Engineer: The target is a DUF2007 domain-containing protein: MNSKYTRIFSGSFILAQTIENQLKEIGIIPVIKDDSESGRLAGFGSAIQGNQEIYVHADELATAQSIVQKVIGY

The starting antibody Fv, with heavy (HC) and light (LC) chains each numbered sequentially, is: VH: QVQLQESGPGLVKPSQTLSLTCSFSGFSLSDSNVIVGWIRQPSGKGLEWLAYIGPFDNPSYNPSLKSRLTISKDTSKNQVSLKITSVTAADTAVYFCAREIFMSYAYWGQGTLVTVSS VL: DIQMTQSTSSLSASVGDRVTITCRASQRIGKLLAWYQQKPGKAVKLLIYYASKLQSGVPSRFSGSGSGTDYTLTISSLQQEDFATYFCQQNLSVPYTFGQGTKLEIK

The predicted pose of the binder on its target:
Amino acid sequence: MNSKYTRIFSGSFILAQTIENQLKEIGIIPVIKDDSESGRLAGFGSAIQGNQEIYVHADELATAQSIVQKVIGY
Amino acid sequence: QVQLQESGPGLVKPSQTLSLTCSFSGFSLSDSNVIVGWIRQPSGKGLEWLAYIGPFDNPSYNPSLKSRLTISKDTSKNQVSLKITSVTAADTAVYFCAREIFMSYAYWGQGTLVTVSS
Amino acid sequence: DIQMTQSTSSLSASVGDRVTITCRASQRIGKLLAWYQQKPGKAVKLLIYYASKLQSGVPSRFSGSGSGTDYTLTISSLQQEDFATYFCQQNLSVPYTFGQGTKLEIK
């Protein structure tokens, strides 16, 4: 159900990877949207990619936002 | 094997700056998942959270002490430091550093006693 | 600030007893609740994270439950080594406050 998912982060791969790791540590499985389509289409390494978006279920929003704030400091 | 060790001065005079260092092994501050915090406990009392420093050098402080606290990390030495300015007898406590995993302090040092006395 | 209240400051119990320690948050904390064990002169030990998840190396007689504002730690069959002080902590928002502690003593 797409209406139940909320974006909690949009930004760099490194920050997104850290947030994802910490969510998974407590059993929250996020949806990651990788806006790196051009890099993949060119056939060059996925590590050169761009903006990452992270979504979580609405029931997990407060917890996930606490994790994002701790990683990025806002 | 994760281990943390606090180092502190033992005795500090009122109005001085208290400096504490946390050294650790079994993990590296260069890891993007590392969050380290400081907690203190006055004798016979409860635990008080002081600060953390996040994986990208982003600090956070207990608002009641914020103006007196500075947390920093030195990745090359694999150390985290805490400074508390203008100390009083109320700052006498055992000071712990701890590594956060699972949104909880999973590994703690043994603590170091700091006494503020003339 | 989120206040964490452990209404019982001490409990007396015997080896083999089932013990329950409670913790209440002043607001909902999204299961960002940990339980710690402290013995005199020893480093603090994490028992339970995310309200109900057992930390590696912690005996299965320890369990945690709760949601919203009300949380419990249960020791299903108390052992000699379980006599200690137990603290809850919320990790939803700074300052990451602790409960006042519940000291578990030999009856």

Analyst: All structures and effects on binding here are computed, not measured.

Engineer: The first trial makes HC F56V and N58Y with LC L32S and N91E. What happens?

Analyst: Initially, HC F56 covers target I14, L15, T18 and V71, and HC N58 hydrogen-bonds to the backbone of target K70 and V71. LC L32 touches target T63, and LC N91 hydrogen-bonds to target K70. Predicted affinity is lower. LC E91 gains a salt bridge to target K70, but reduced hydrophobic coverage and the lost HC N58 bonds may outweigh it.

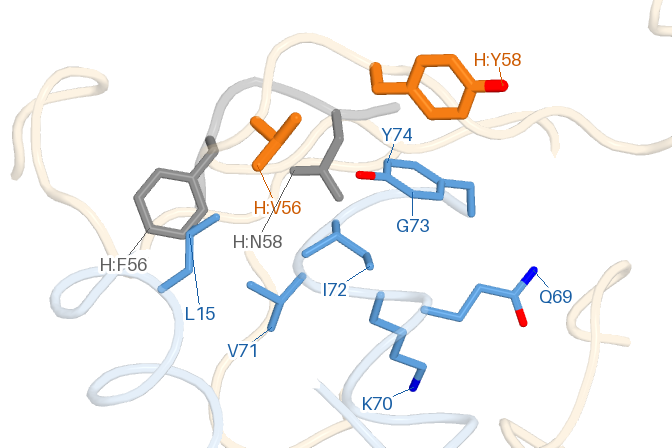
HC F56V and N58Y near target L15 and Q69–Y74, with old side chains gray, new ones orange and target residues blue. Only one of the repeated predictions is pictured each time, with dashes for its possible hydrogen bonds; the text counts only contacts that most of the models share.

Engineer: What about HC F102Y with LC K31R?

Analyst: HC F102 rests against target E25 and hydrogen-bonds to it through its backbone; LC K31 has no steady contact. The pair outperforms in silico and becomes the baseline. The contacts are unchanged and don't explain the gain.

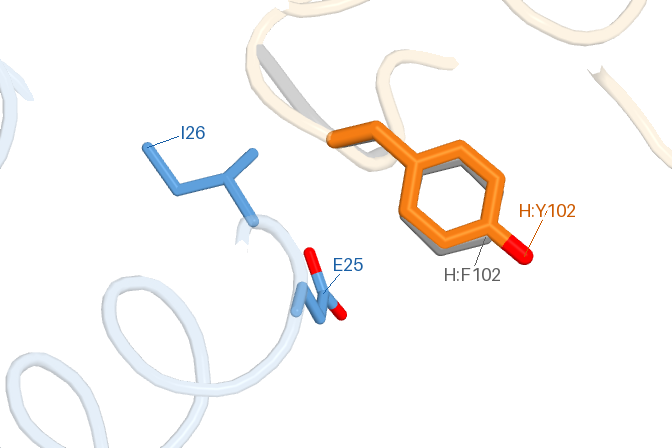
HC F102Y beside target E25 and I26.

Engineer: And HC P55V and M103L with LC R31K?

Analyst: HC P55 grazes target T18 and K70, HC M103 lies against target S66, I67 and K70, and LC R31 lacks a partner. This is expected to be a much weaker binder. No reliable binding arrangement emerges, leaving the cause unclear.

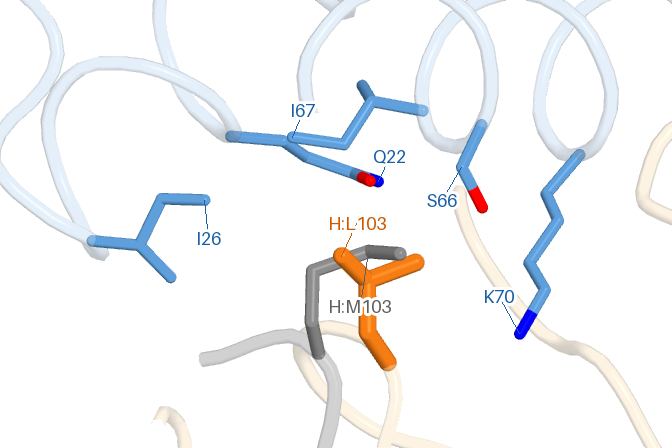
HC M103L near target S66, I67 and K70.

Engineer: How does HC M103T fare with LC V94P?

Analyst: The methionine meets target S66, I67 and K70, while LC V94 has no lasting contact. Predicted affinity drops sharply. Threonine retains only target I67, HC F56 loses target I14 and T18, and HC Y102 loses its backbone bond, suggesting a wider loosening.

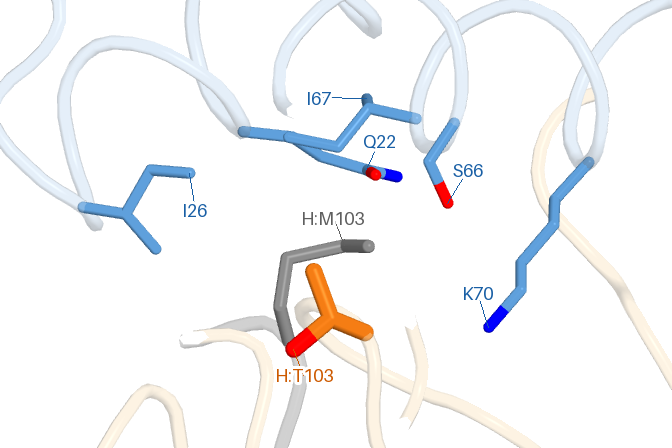
HC M103T near target I26, I67 and K70.

Engineer: What do HC Y52F and Y102I do?

Analyst: These tyrosines contact target K70 and E25, respectively. The variant underperforms badly in silico. Its placement is uncertain, so neither substitution can be singled out.

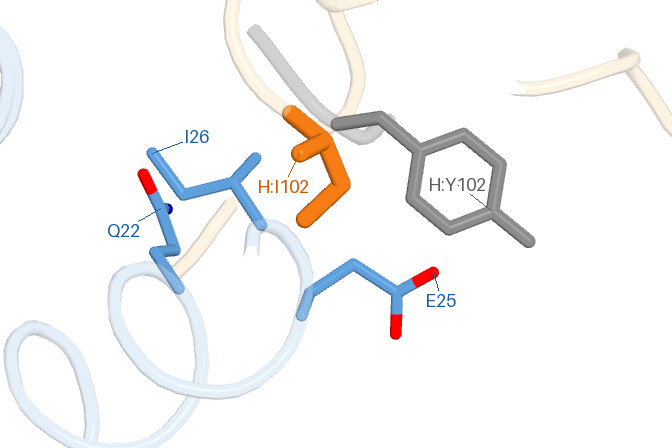
HC Y102I near target Q22, E25 and I26.

Engineer: What about HC V34N, D57G, Y102F and M103P?

Analyst: The first two positions lack steady contacts; HC Y102 holds target E25, and HC M103 meets target S66, I67 and K70. Predicted affinity is far lower. HC F102 leaves target E25 for Q22, I26, I67 and K70, while HC P103 reaches only target I26. Proline restricts the backbone and may reshape CDR-H3.

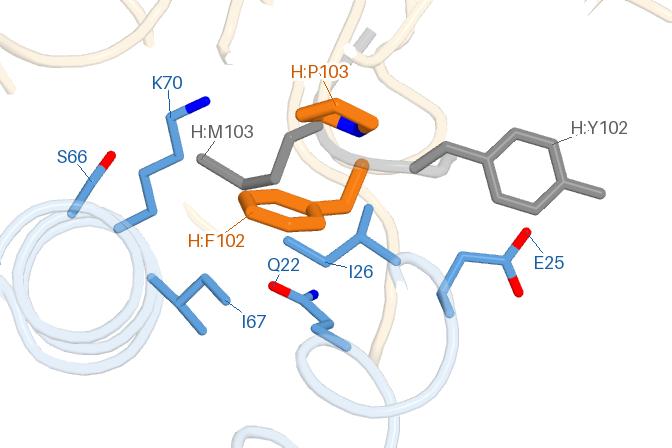
HC Y102F and M103P near target E25, I26, I67 and K70.

Engineer: Next is HC S32N with LC G30A and L92F.

Analyst: HC S32 has no steady partner. The backbones of LC G30 and L92 hydrogen-bond to target T63 and S66, respectively, and the leucine touches target A62. This is expected to be a stronger binder and becomes the baseline. Both bonds survive, LC A30 adds packing against target A62 and T63, and HC N32 brushes target I14 and T18. A snugger fit against the helices may contribute.

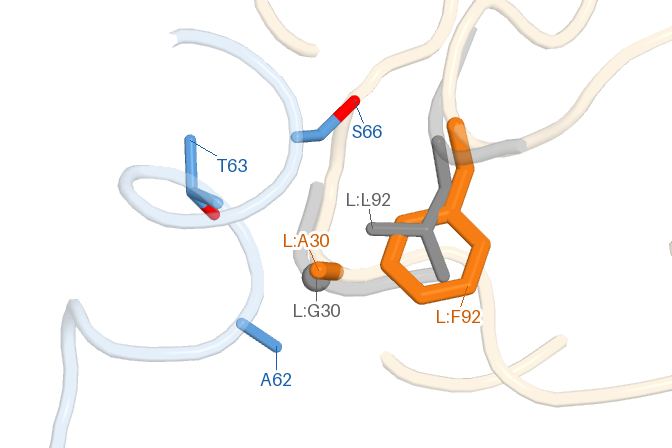
LC L92F and G30A beside target A62, T63 and S66.

Engineer: And HC N58F with LC F92W?

Analyst: HC N58 bonds to the backbone of target K70 and V71, and LC F92 contacts target A62 and S66. Predicted affinity falls steeply. There is no dependable pose, though phenylalanine's inability to make those hydrogen bonds is a possible cause.

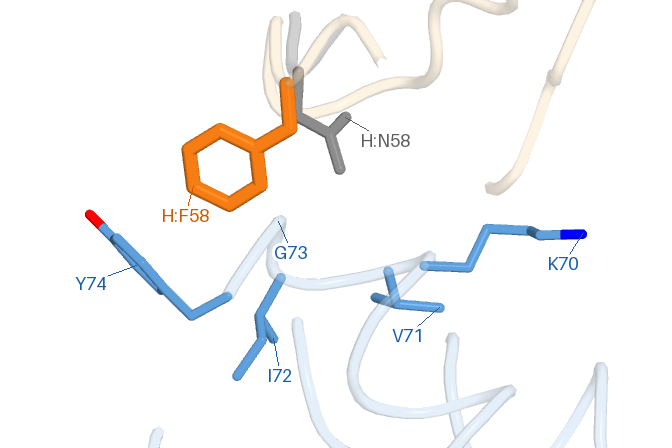
HC N58F, overlaid on the earlier design's pose, near target K70–Y74.

Engineer: How about HC N32Q and N58Y?

Analyst: HC N32 skims target I14 and T18, while HC N58 makes those backbone bonds. The pair underperforms heavily in silico. Glutamine hydrogen-bonds to target Q17, and tyrosine lies against target I72 and G73. Giving up backbone bonds for packing is plausibly a poor trade.

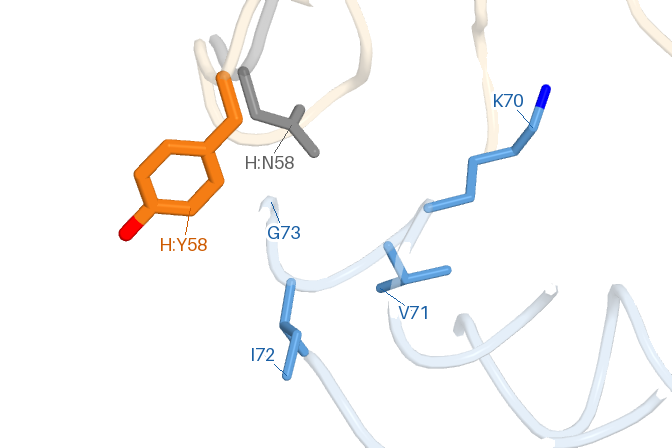
HC N58Y beside target K70–G73.

Engineer: What follows from HC I35L and I101K with LC V94P and Y96F?

Analyst: HC I35 and LC Y96 touch target K70, HC I101 touches target E25, and LC V94 is unengaged. Predicted affinity is higher, so all four join the baseline. The HC positions keep their partners, while LC P94 and F96 both meet target Y74. That ring packing may help, as may a positive lysine beside acidic target E25.

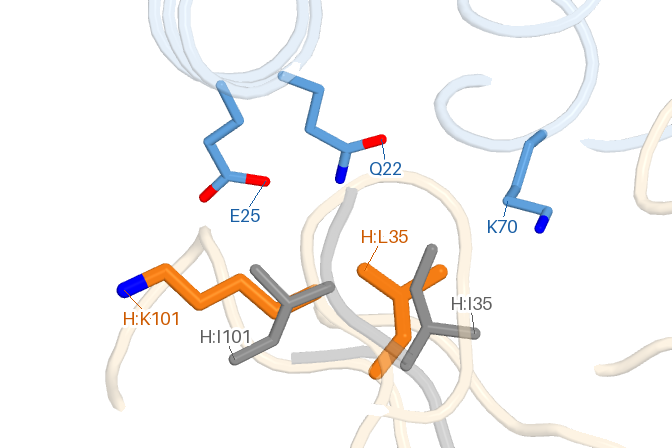
HC I35L and I101K near target Q22, E25 and K70.

Engineer: And HC M103L with LC P94V?

Analyst: HC M103 now contacts target I67 and K70, and LC P94 contacts target Y74. A far weaker binder is expected. Leucine exchanges target K70 for I26, and both LC V94 and F96 lose hold of target Y74. Either loss could matter.

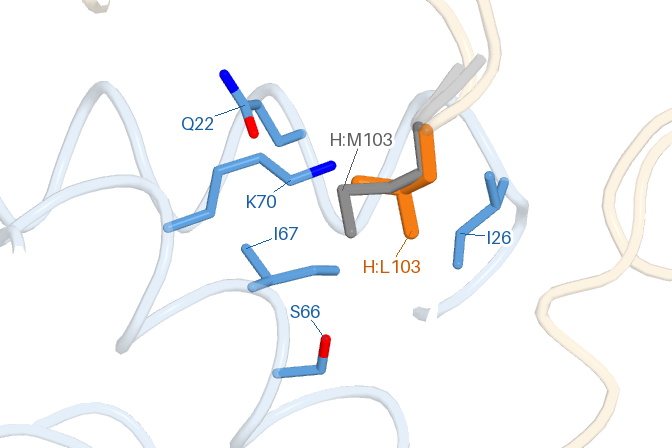
HC M103L near target I26, I67 and K70.

Engineer: What about HC K101I, Y102F and M103T?

Analyst: HC K101 and Y102 engage target E25, and HC M103 meets target I67 and K70. Modelled affinity is much lower. Isoleucine leaves target E25, phenylalanine loses the backbone bond, and threonine keeps only target I67. A loosened CDR-H3 grip seems likely.

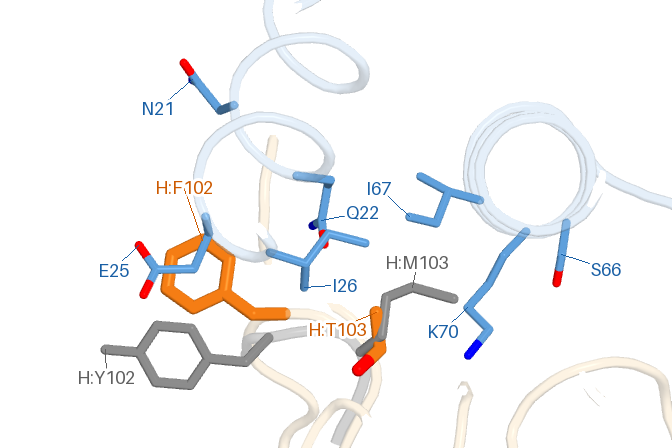
HC M103T and Y102F near target E25, I67 and K70.

Engineer: How do LC Y49F and F96M fare?

Analyst: Framework residue LC Y49 touches target I26, and LC F96 touches target Y74. Predicted affinity is about unchanged, and the baseline stays. LC F49 keeps its contact, suggesting the hydroxyl is dispensable. LC M96 loses target Y74 with no evident net cost.

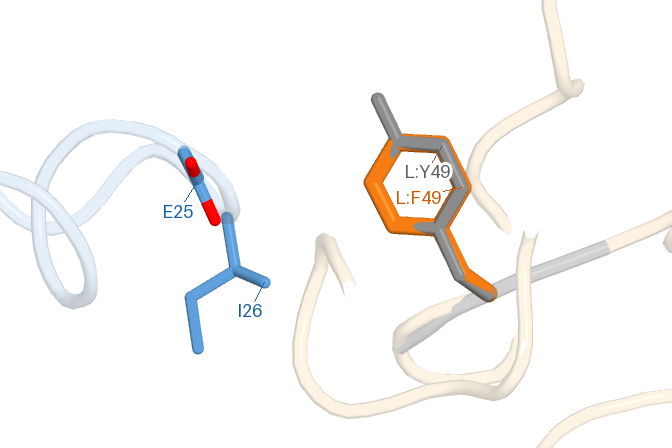
LC Y49F beside target E25 and I26.

Engineer: Next come HC F56L and Y102K with LC F92E and P94W.

Analyst: HC F56 spans target I14, L15, T18 and V71, and HC Y102 holds target E25. LC F92 meets target A62 and S66, and LC P94 meets target Y74. The variant underperforms by a wide margin in silico. Lysine and tryptophan preserve their positions' contacts, but leucine reaches only target I14 and L15, and glutamate keeps just the backbone bond. Lost aromatic packing may be responsible.

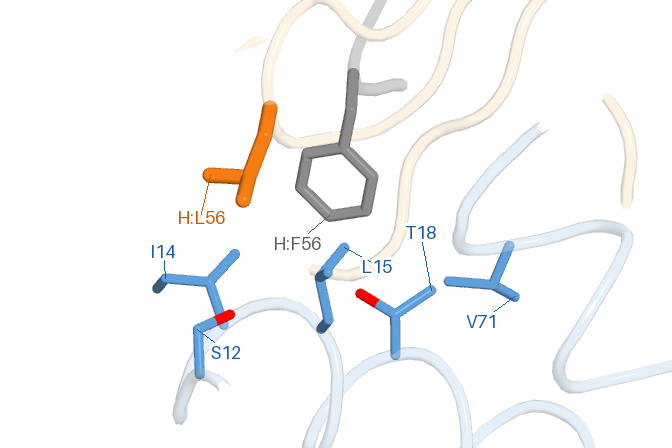
HC F56L near target I14, L15, T18 and V71.

Engineer: And HC Y52D, F56V and K101Y with LC Y50W?

Analyst: The HC residues contact target K70, the patch around L15, and E25, respectively; LC Y50 meets target I26 and T63. Binding is expected to be far weaker. With no trustworthy pose, the cause remains open.

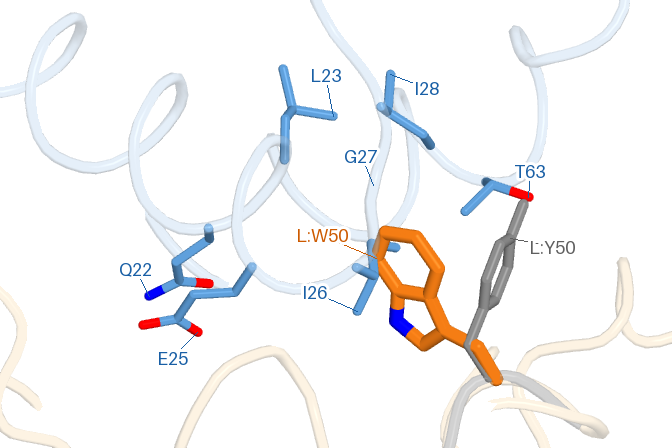
LC Y50W, overlaid on the earlier design's pose, near target I26 and T63.

Engineer: What about just HC Y102F and M103T?

Analyst: The tyrosine holds target E25, and the methionine meets target I67 and K70. The pair roughly matches the baseline in silico and is not kept. Phenylalanine retains the backbone bond, threonine touches target I26 and I67, and HC K101 gains a salt bridge to target E25. The same pair fares far worse with HC K101I, so the lysine matters in this setting, probably through its charge.

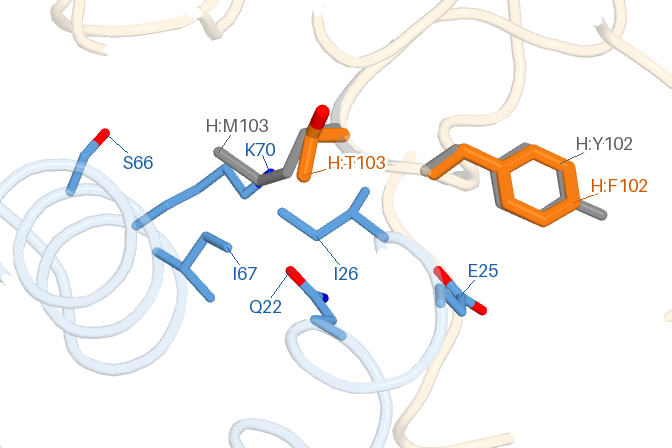
HC M103T and Y102F near target E25, I26 and I67.

Engineer: Which design is best overall?

Analyst: It carries HC S32N, I35L, I101K and F102Y with LC G30A, K31R, L92F, V94P and Y96F, and its predicted affinity is far higher than the starting design's. Its sequence is: VH: QVQLQESGPGLVKPSQTLSLTCSFSGFSLSDNNVLVGWIRQPSGKGLEWLAYIGPFDNPSYNPSLKSRLTISKDTSKNQVSLKITSVTAADTAVYFCAREKYMSYAYWGQGTLVTVSS VL: DIQMTQSTSSLSASVGDRVTITCRASQRIARLLAWYQQKPGKAVKLLIYYASKLQSGVPSRFSGSGSGTDYTLTISSLQQEDFATYFCQQNFSPPFTFGQGTKLEIK

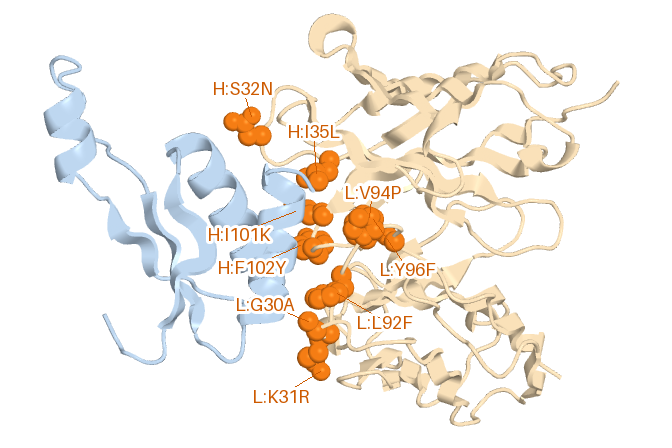
The final complex, with the target pale blue, the binder pale orange and substituted side chains as orange spheres.

Engineer: What does this target want from a binder?

Analyst: The predictions favor surrounding target K70, with a salt bridge from HC E100 and packing from HC L35, Y52 and M103. They favor an aromatic ring at HC 56 over the hydrophobic patch, and asparagine at HC 58 to bond with the target backbone. Target E25 appears to suit a positive side chain at HC 101 and a backbone bond from an aromatic HC 102. Small LC A30 and aromatic LC F92 fit the target helix from A62 to S66, while LC P94 meets target Y74.

They argue against shrinking HC F56, putting aromatics at HC 58 or replacing HC Y52, although those substitutions always come with others. Replacing HC M103 is also risky: only threonine, alongside HC K101 and F102, preserves predicted affinity.